The target is Apoptogenic protein 1, mitochondrial, from Blattoidea.

Target sequence: MIGPPDPISNLRPVAYHVPRNEHEIEKEFRVRREEVQKWNETFWTKHNKSFIKERKEFIAANLPPNESAGTGKQTLTADEMSVFYKTFLDKNWKVHVQYNAEWYWKNIGLVIFALRVKIFKIKQRLMSDSQ

Starting binder: DEDEFKEMIEAFKDDEESLFLMGMMYGGQYDDDDEDLYLAILSALKKISGPDSPNVKLLEARFKIRKLINAVANDDDEEFFEVLREF

In silico complex, binder last:
Amino acid sequence: MIGPPDPISNLRPVAYHVPRNEHEIEKEFRVRREEVQKWNETFWTKHNKSFIKERKEFIAANLPPNESAGTGKQTLTADEMSVFYKTFLDKNWKVHVQYNAEWYWKNIGLVIFALRVKIFKIKQRLMSDSQ
Amino acid sequence: DEDEFKEMIEAFKDDEESLFLMGMMYGGQYDDDDEDLYLAILSALKKISGPDSPNVKLLEARFKIRKLINAVANDDDEEFFEVLREF
Repeated sequence: MIGPPDPISNLRPVAYHVPRNEHEIEKEFRVRREEVQKWNETFWTKHNKSFIKERKEFIAANLPPNESAGTGKQTLTADEMSVFYKTFLDKNWKVHVQYNAEWYWKNIGLVIFALRVKIFKIKQRLMSDSQ
Repeated sequence: DEDEFKEMIEAFKDDEESLFLMGMMYGGQYDDDDEDLYLAILSALKKISGPDSPNVKLLEARFKIRKLINAVANDDDEEFFEVLREF
């Protein structure tokens, strides 16, 4: 009775044939990239919802009550809207500075990982070609 | 949403500080489809400050950082070296 099935290692018949360091760096790069993308999407989803809500409230508070039939969905002038845009940027100045500092910190780290991945891949190709 | 960004760019066409903050916050935040908005902000900022101002250079660096990361993620050696060469 022999019975050990081959399917167990079929998932990984190369379980330890793969150079460990290169695969772990590639996995780490993907994991880190996904974490930064999720962080960025979470921030912008919240921030844009706040921006859109506050813009609608500003327009509603400052729009003459439908005095023009064609203004059903707009329609402050560019000068009137610039008041809102400037106020929103000034109110959120600290949030924007903090986000940008963290954005650069996270993305510079990704560049460093990307360079490490690239260097290992180039070295691996050169060693293969030197036969 | 695209019309909203264009309205903001026009509202701030003479305000370098506001355009710079818009470029830092909104340019390139999602994917390459936002590239047109980033380029519009960059163009407006260049008209105010010139192509060599520190604010223009910082915004260009932001875009290059994303392109380099994506080139490695896509295993695109030609794009990777092209981005490095532009430095």

All structures and rankings here are computed predictions of the interface, and none has been checked by experiment.

The first mutant, F12L, shrank a phenylalanine in the binder's first helix that lay against the target's Y85, K86 and L89. It ranked about level with the starting design, which remained the incumbent. Leucine reached only K86, and the binder's E4 lost some packing while its fourth helix gained some. The aromatic ring appeared dispensable, at least with another hydrophobic side chain in its place.

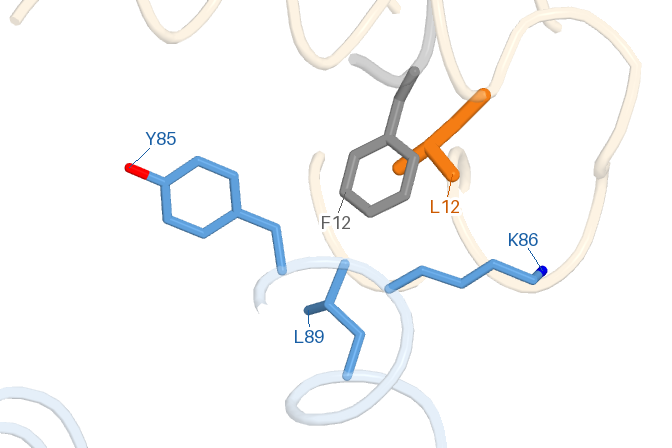
F12L, with the old side chain in gray, the new one in orange and the target's Y85, K86 and L89 in blue. In every panel, a dashed line is a polar contact in that particular model; the text goes by what most predictions agree on, which may be fewer bonds.

I65N put a polar amide in the fourth helix, where isoleucine had nestled against the target's Y104, N107 and V111. The predicted effect was negative. The mutant could not be placed reliably on the target, so the reason is uncertain, but asparagine is probably a poor match for such a largely hydrophobic patch.

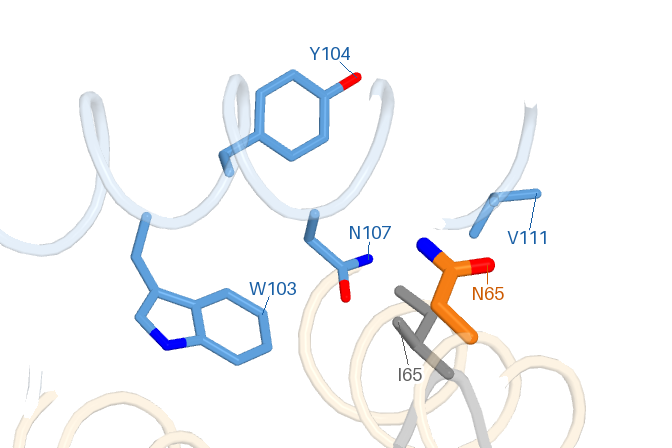
I65N beside the target's W103, Y104, N107 and V111.

In the second helix, M24Y replaced a methionine that touched the target's N100 and Y104. This mutant ranked lower and yielded no dependable model of the complex. A rigid ring tipped with a hydroxyl may have been hard to fit where flexible methionine had sat.

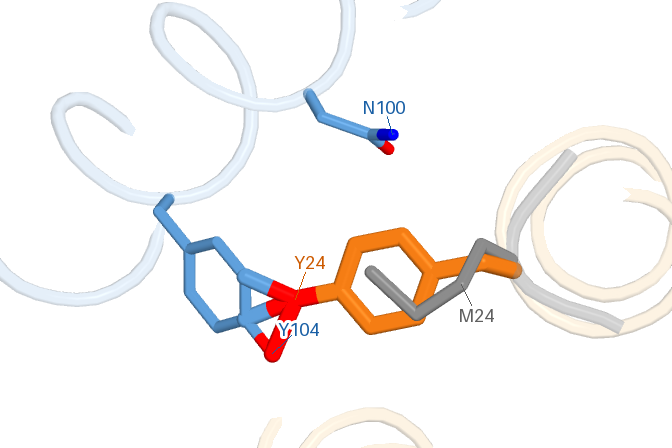
M24Y with the target's N100 and Y104.

L68I rearranged the branching of a fourth-helix side chain that only grazed the target's V111. The ranking was essentially unchanged. Isoleucine brushed V111 just as lightly, suggesting that this marginal contact did not distinguish between the two shapes.

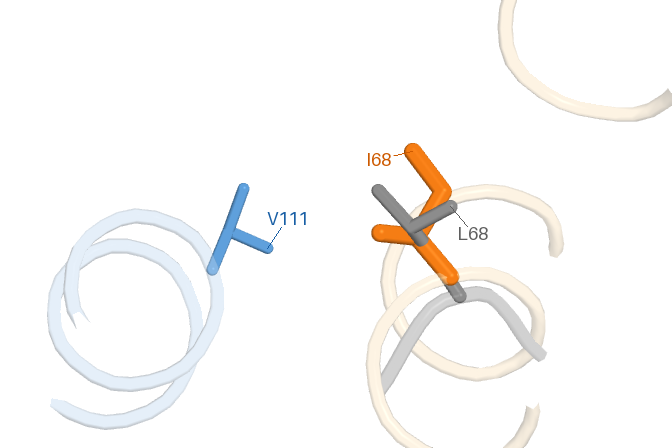
L68I next to the target's V111.

L21K introduced a positive charge in the second helix, at a leucine with no consistent target contact. It ranked higher and became the incumbent. Lysine formed a salt bridge with the target's D90 and lay against W93, and its long hydrocarbon stem and charged tip probably suited that pairing of an aromatic ring with an acid. The binder also shifted: its M24 moved from the target's N100 and Y104 to W93, and its M25 left the target's W44 while gaining L89 and W93.

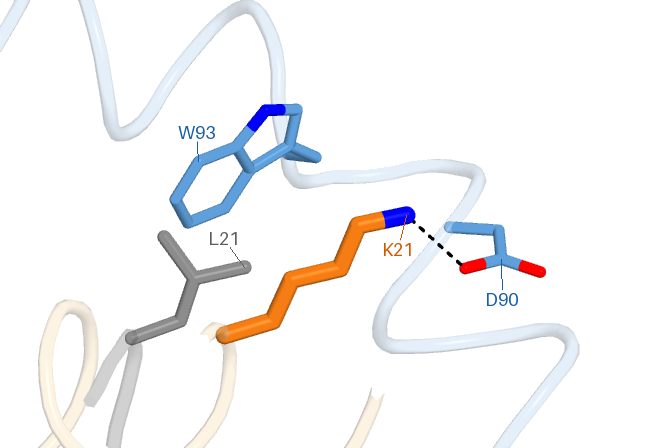
L21K with the target's D90 and W93.

M25G removed the second-helix side chain that now rested on the target's L89, W93 and H96. The mutant ranked below the incumbent. The binder shifted, and glycine made only glancing contact with the target's W44, H96, Y99 and N100. Lost hydrophobic packing is a likely cause, and glycine may also have loosened the helix.

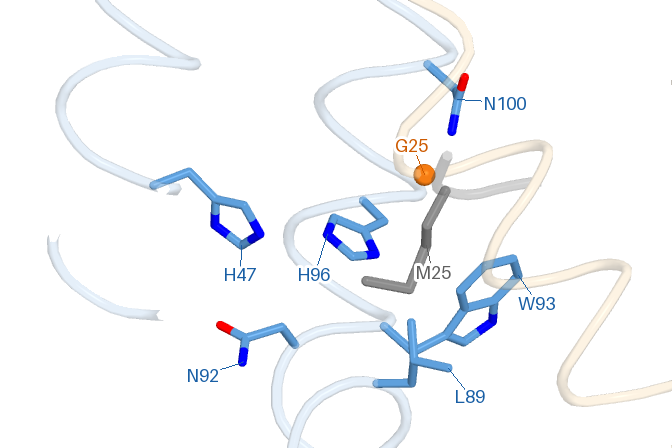
M25G among the target's H47, L89, N92, W93, H96 and N100.

A73F added a large ring to the fourth helix, where alanine had just reached the target's F29 and R33. The predicted effect was neutral, so alanine stayed. Phenylalanine pressed against the target's R33, N107 and L110, and its backbone hydrogen-bonded to R33. These contacts do not explain why the extra packing brought no benefit.

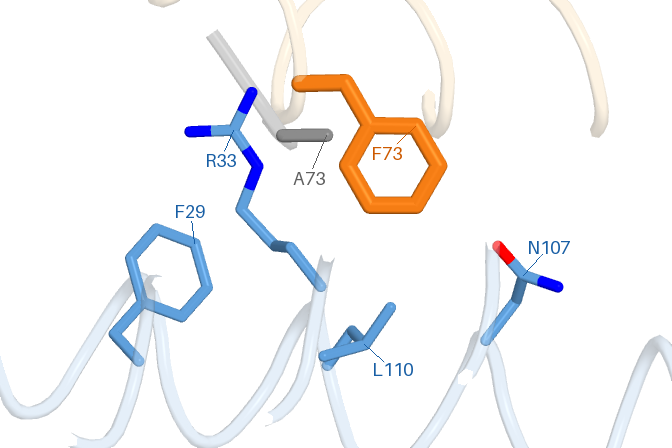
A73F near the target's F29, R33, N107 and L110.

M25F swapped the methionine lying on the target's L89, W93 and H96 for an aromatic residue. It ranked lower. In a shifted complex, the ring met the target's F43, W44, H47, H96 and Y99, but not L89 or W93, and the binder's M24 lost W93 too. Together with the glycine result, this suggests that the site favored a side chain both substantial and flexible.

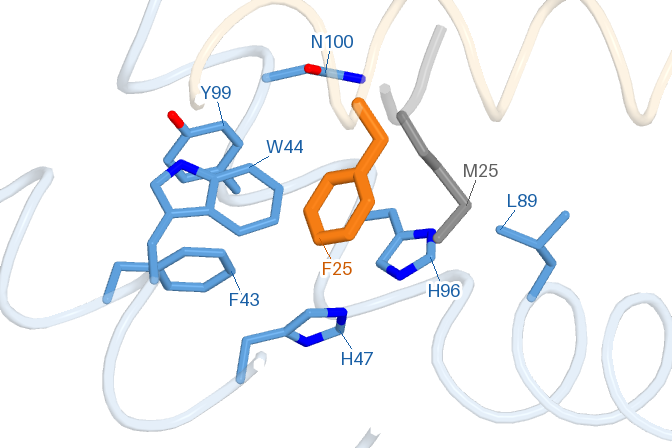
M25F with target residues including F43, W44, H47, L89, H96 and Y99.

E4D shortened a first-helix acid that leaned on the target's R55 and formed a salt bridge with it. The ranking held steady, and the mutation was not kept. Aspartate preserved the bridge and also touched the target's F51, so either length of acid seemed adequate.

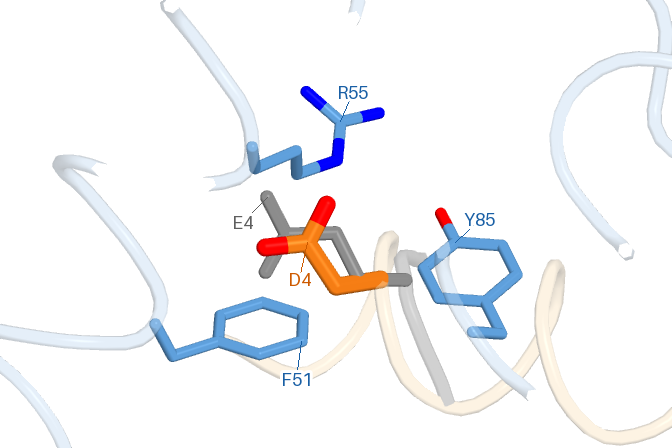
E4D beside the target's F51, R55 and Y85.

K6L+M24F changed a first-helix lysine with no lasting target contact and the methionine that sat against the target's W93. The pair ranked alongside the incumbent and was set aside. L6 stayed off the interface, while F24 touched the target's W93, V97 and N100. A ring at position 24 thus looked tolerable here. The contrast with M24Y could reflect the missing hydroxyl, the shift that followed L21K, or the accompanying K6L.

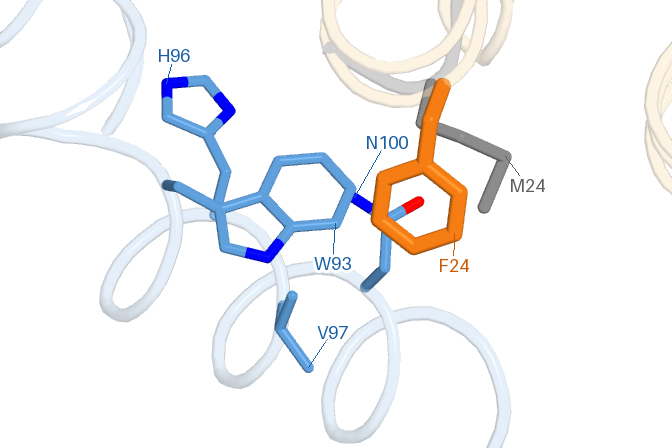
M24F with the target's W93, H96, V97 and N100.

E17A removed a second-helix acid that skimmed the target's K86. There was no appreciable change in rank, and the incumbent stood. Alanine made no regular contact, and the binder's E7 and Q29 lost their packing against the target's A78 and W44, respectively. The glutamate had probably contributed little.

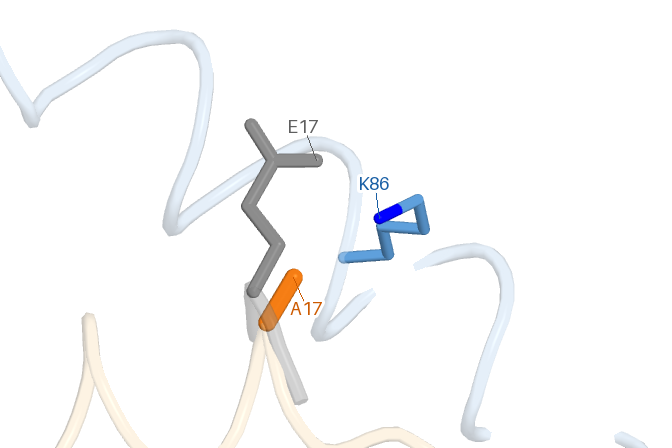
E17A near the target's K86.

R66Q neutralized a fourth-helix arginine that hydrogen-bonded to the target's N100 and lay along W103. Its predicted effect was negative. Glutamine kept the W103 contact but lost the hydrogen bond, and the binder's D75 lost a salt bridge to the target's K118, although some new packing appeared elsewhere. Arginine's reach and positive charge, which can pair favorably with a tryptophan ring, may have mattered.

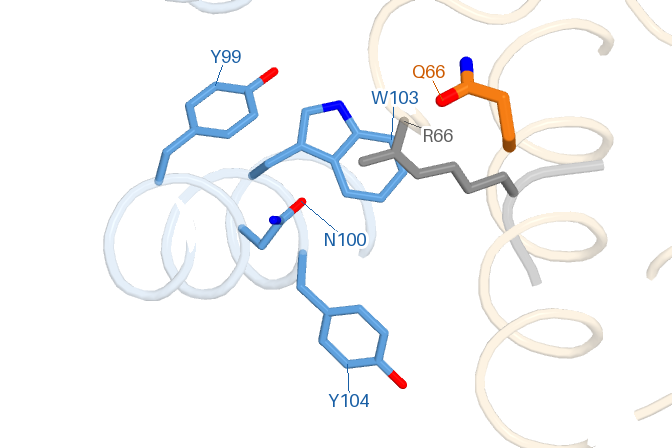
R66Q with the target's Y99, N100, W103 and Y104.

D15W+Q29A altered two binder loop residues: an aspartate salt-bridged to the target's K86 and a glutamine resting on the target's W44. This mutant ranked far lower. Both new residues still touched those partners, but the salt bridge was gone, as were the hydrogen bond from the binder's S18 to K86 and the bridge from its D75 to the target's K118. Depriving K86 of polar partners is a plausible cause, though neither mutation was tested alone.

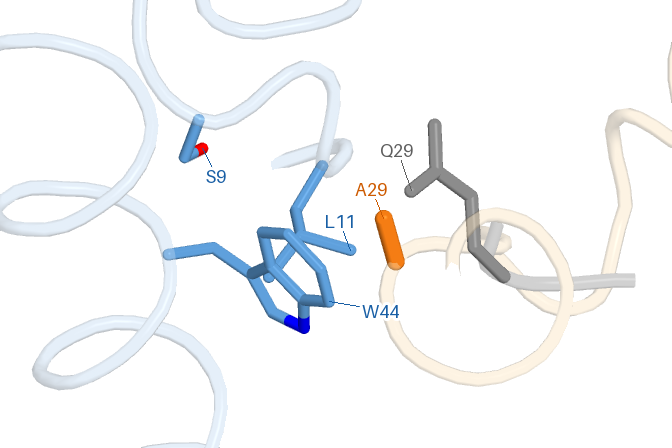
Q29A with the target's S9, L11 and W44.

Y38L+R62L placed leucines at a third-helix tyrosine with no stable target contact and a fourth-helix arginine that hydrogen-bonded to the target's N100. The predicted effect was positive, and both mutations joined L21K in the incumbent. L38 remained off the interface, whereas L62 settled against the target's Y104 and made a backbone hydrogen bond with it. The binder's M24 also picked up the target's V97 and N100. Leucine against an aromatic ring is an appealing explanation, but Y38L could have contributed through the binder's own fold.

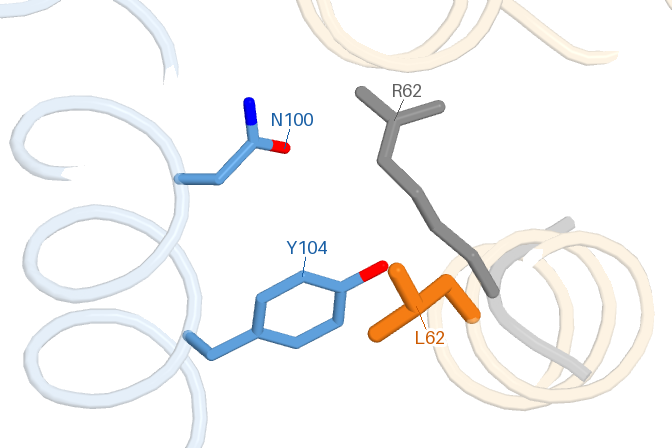
R62L beside the target's N100 and Y104.

A73I enlarged the fourth-helix alanine, which by then made a backbone hydrogen bond to the target's R33. The mutant ranked higher and took over as the incumbent. Isoleucine fitted against the target's R33, N107, L110 and V111, and the binder's N74 gained a hydrogen bond to R33. Unlike phenylalanine, it reached V111, so a compact, branched shape may have suited this patch better, although the two were tried in different incumbents.

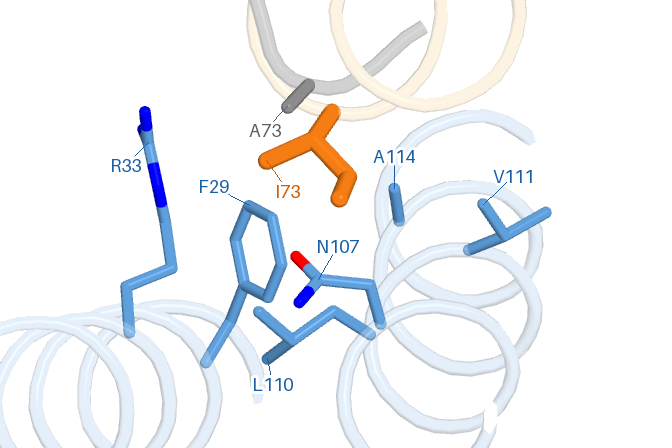
A73I among the target's F29, R33, N107, L110, V111 and A114.

R66Q was then tried in this incumbent, where the arginine's contact was with the target's W103. Once more it ranked lower. Glutamine touched both W103 and Y104 on the target, while the binder's N70 lost W103. With no N100 hydrogen bond to lose this time, a preference for arginine beside W103 is the inference that better fits both results.

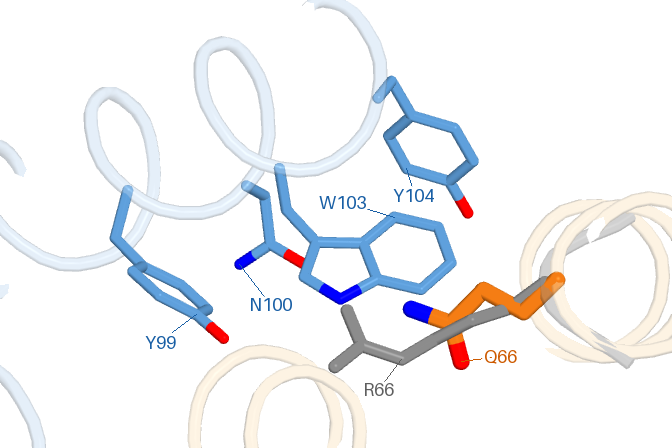
R66Q alongside the target's Y99, N100, W103 and Y104.

Q29A+D36Y trimmed the loop glutamine lying on the target's W44 and replaced a third-helix aspartate that had no persistent target contact. The predicted effect was negative. A29 scarcely reached W44, and Y36 found no partner. Contacts along the second helix were reshuffled, with the binder's F20, K21 and M24 losing some and its M25 and Y26 gaining others. Both mutants containing Q29A ranked lower, which hints that the glutamine was useful without isolating its role.

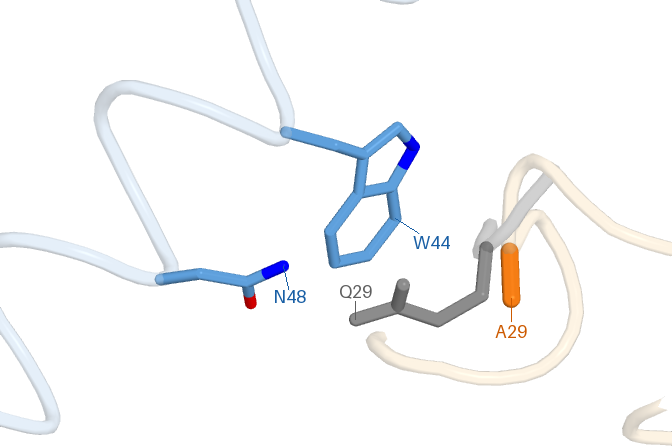
Q29A near the target's W44 and N48.

The best design overall carried L21K+Y38L+R62L+A73I. It ranked far higher than the starting binder, and its interface was predicted with confidence.

Final binder: DEDEFKEMIEAFKDDEESLFKMGMMYGGQYDDDDEDLLLAILSALKKISGPDSPNVKLLEALFKIRKLINAVINDDDEEFFEVLREF

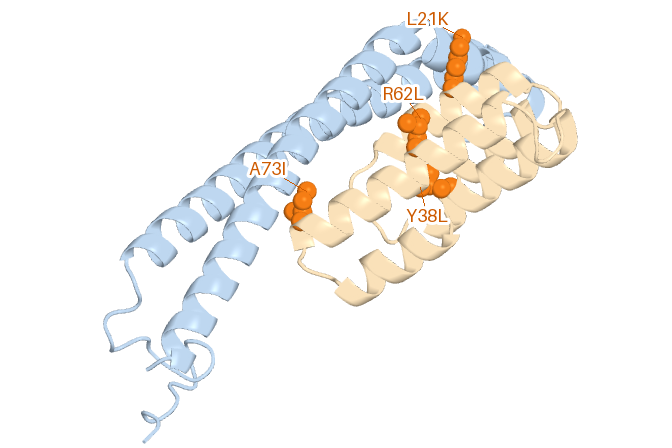
The whole final complex, with the target in pale blue, the binder in pale orange and the side chains that differ from the start as orange spheres.

Against this target, the predictions favor hydrophobic packing along its aromatic-rich helical surface, supported by well-placed charges. On the binder's second helix, that means lysine at 21 to meet the target's D90 and W93, and flexible methionine at 25 near the target's L89 and H96. On the fourth helix, it means a hydrophobic residue at 65 against the target's Y104, arginine at 66 beside its W103, and isoleucine at 73 against its L110 and V111. Leucine at binder position 62 is also favored, at least together with leucine at 38. The binder's I69 sat in the middle of this patch but was never varied.

Around that core, the best model pairs the binder's acids with the target's bases: E4 and E7 with R55, D15 with K86, and D75 and D77 with K118. Keeping the binder's D15 and Q29 looks prudent, though the evidence comes only from double mutants. The predictions argue against asparagine at 65, glutamine at 66, glycine or phenylalanine at 25 and, in the starting design, tyrosine at 24. They also gave no reward for bulk alone, since phenylalanine at 24 or 73 touched more of the target without lifting the rank.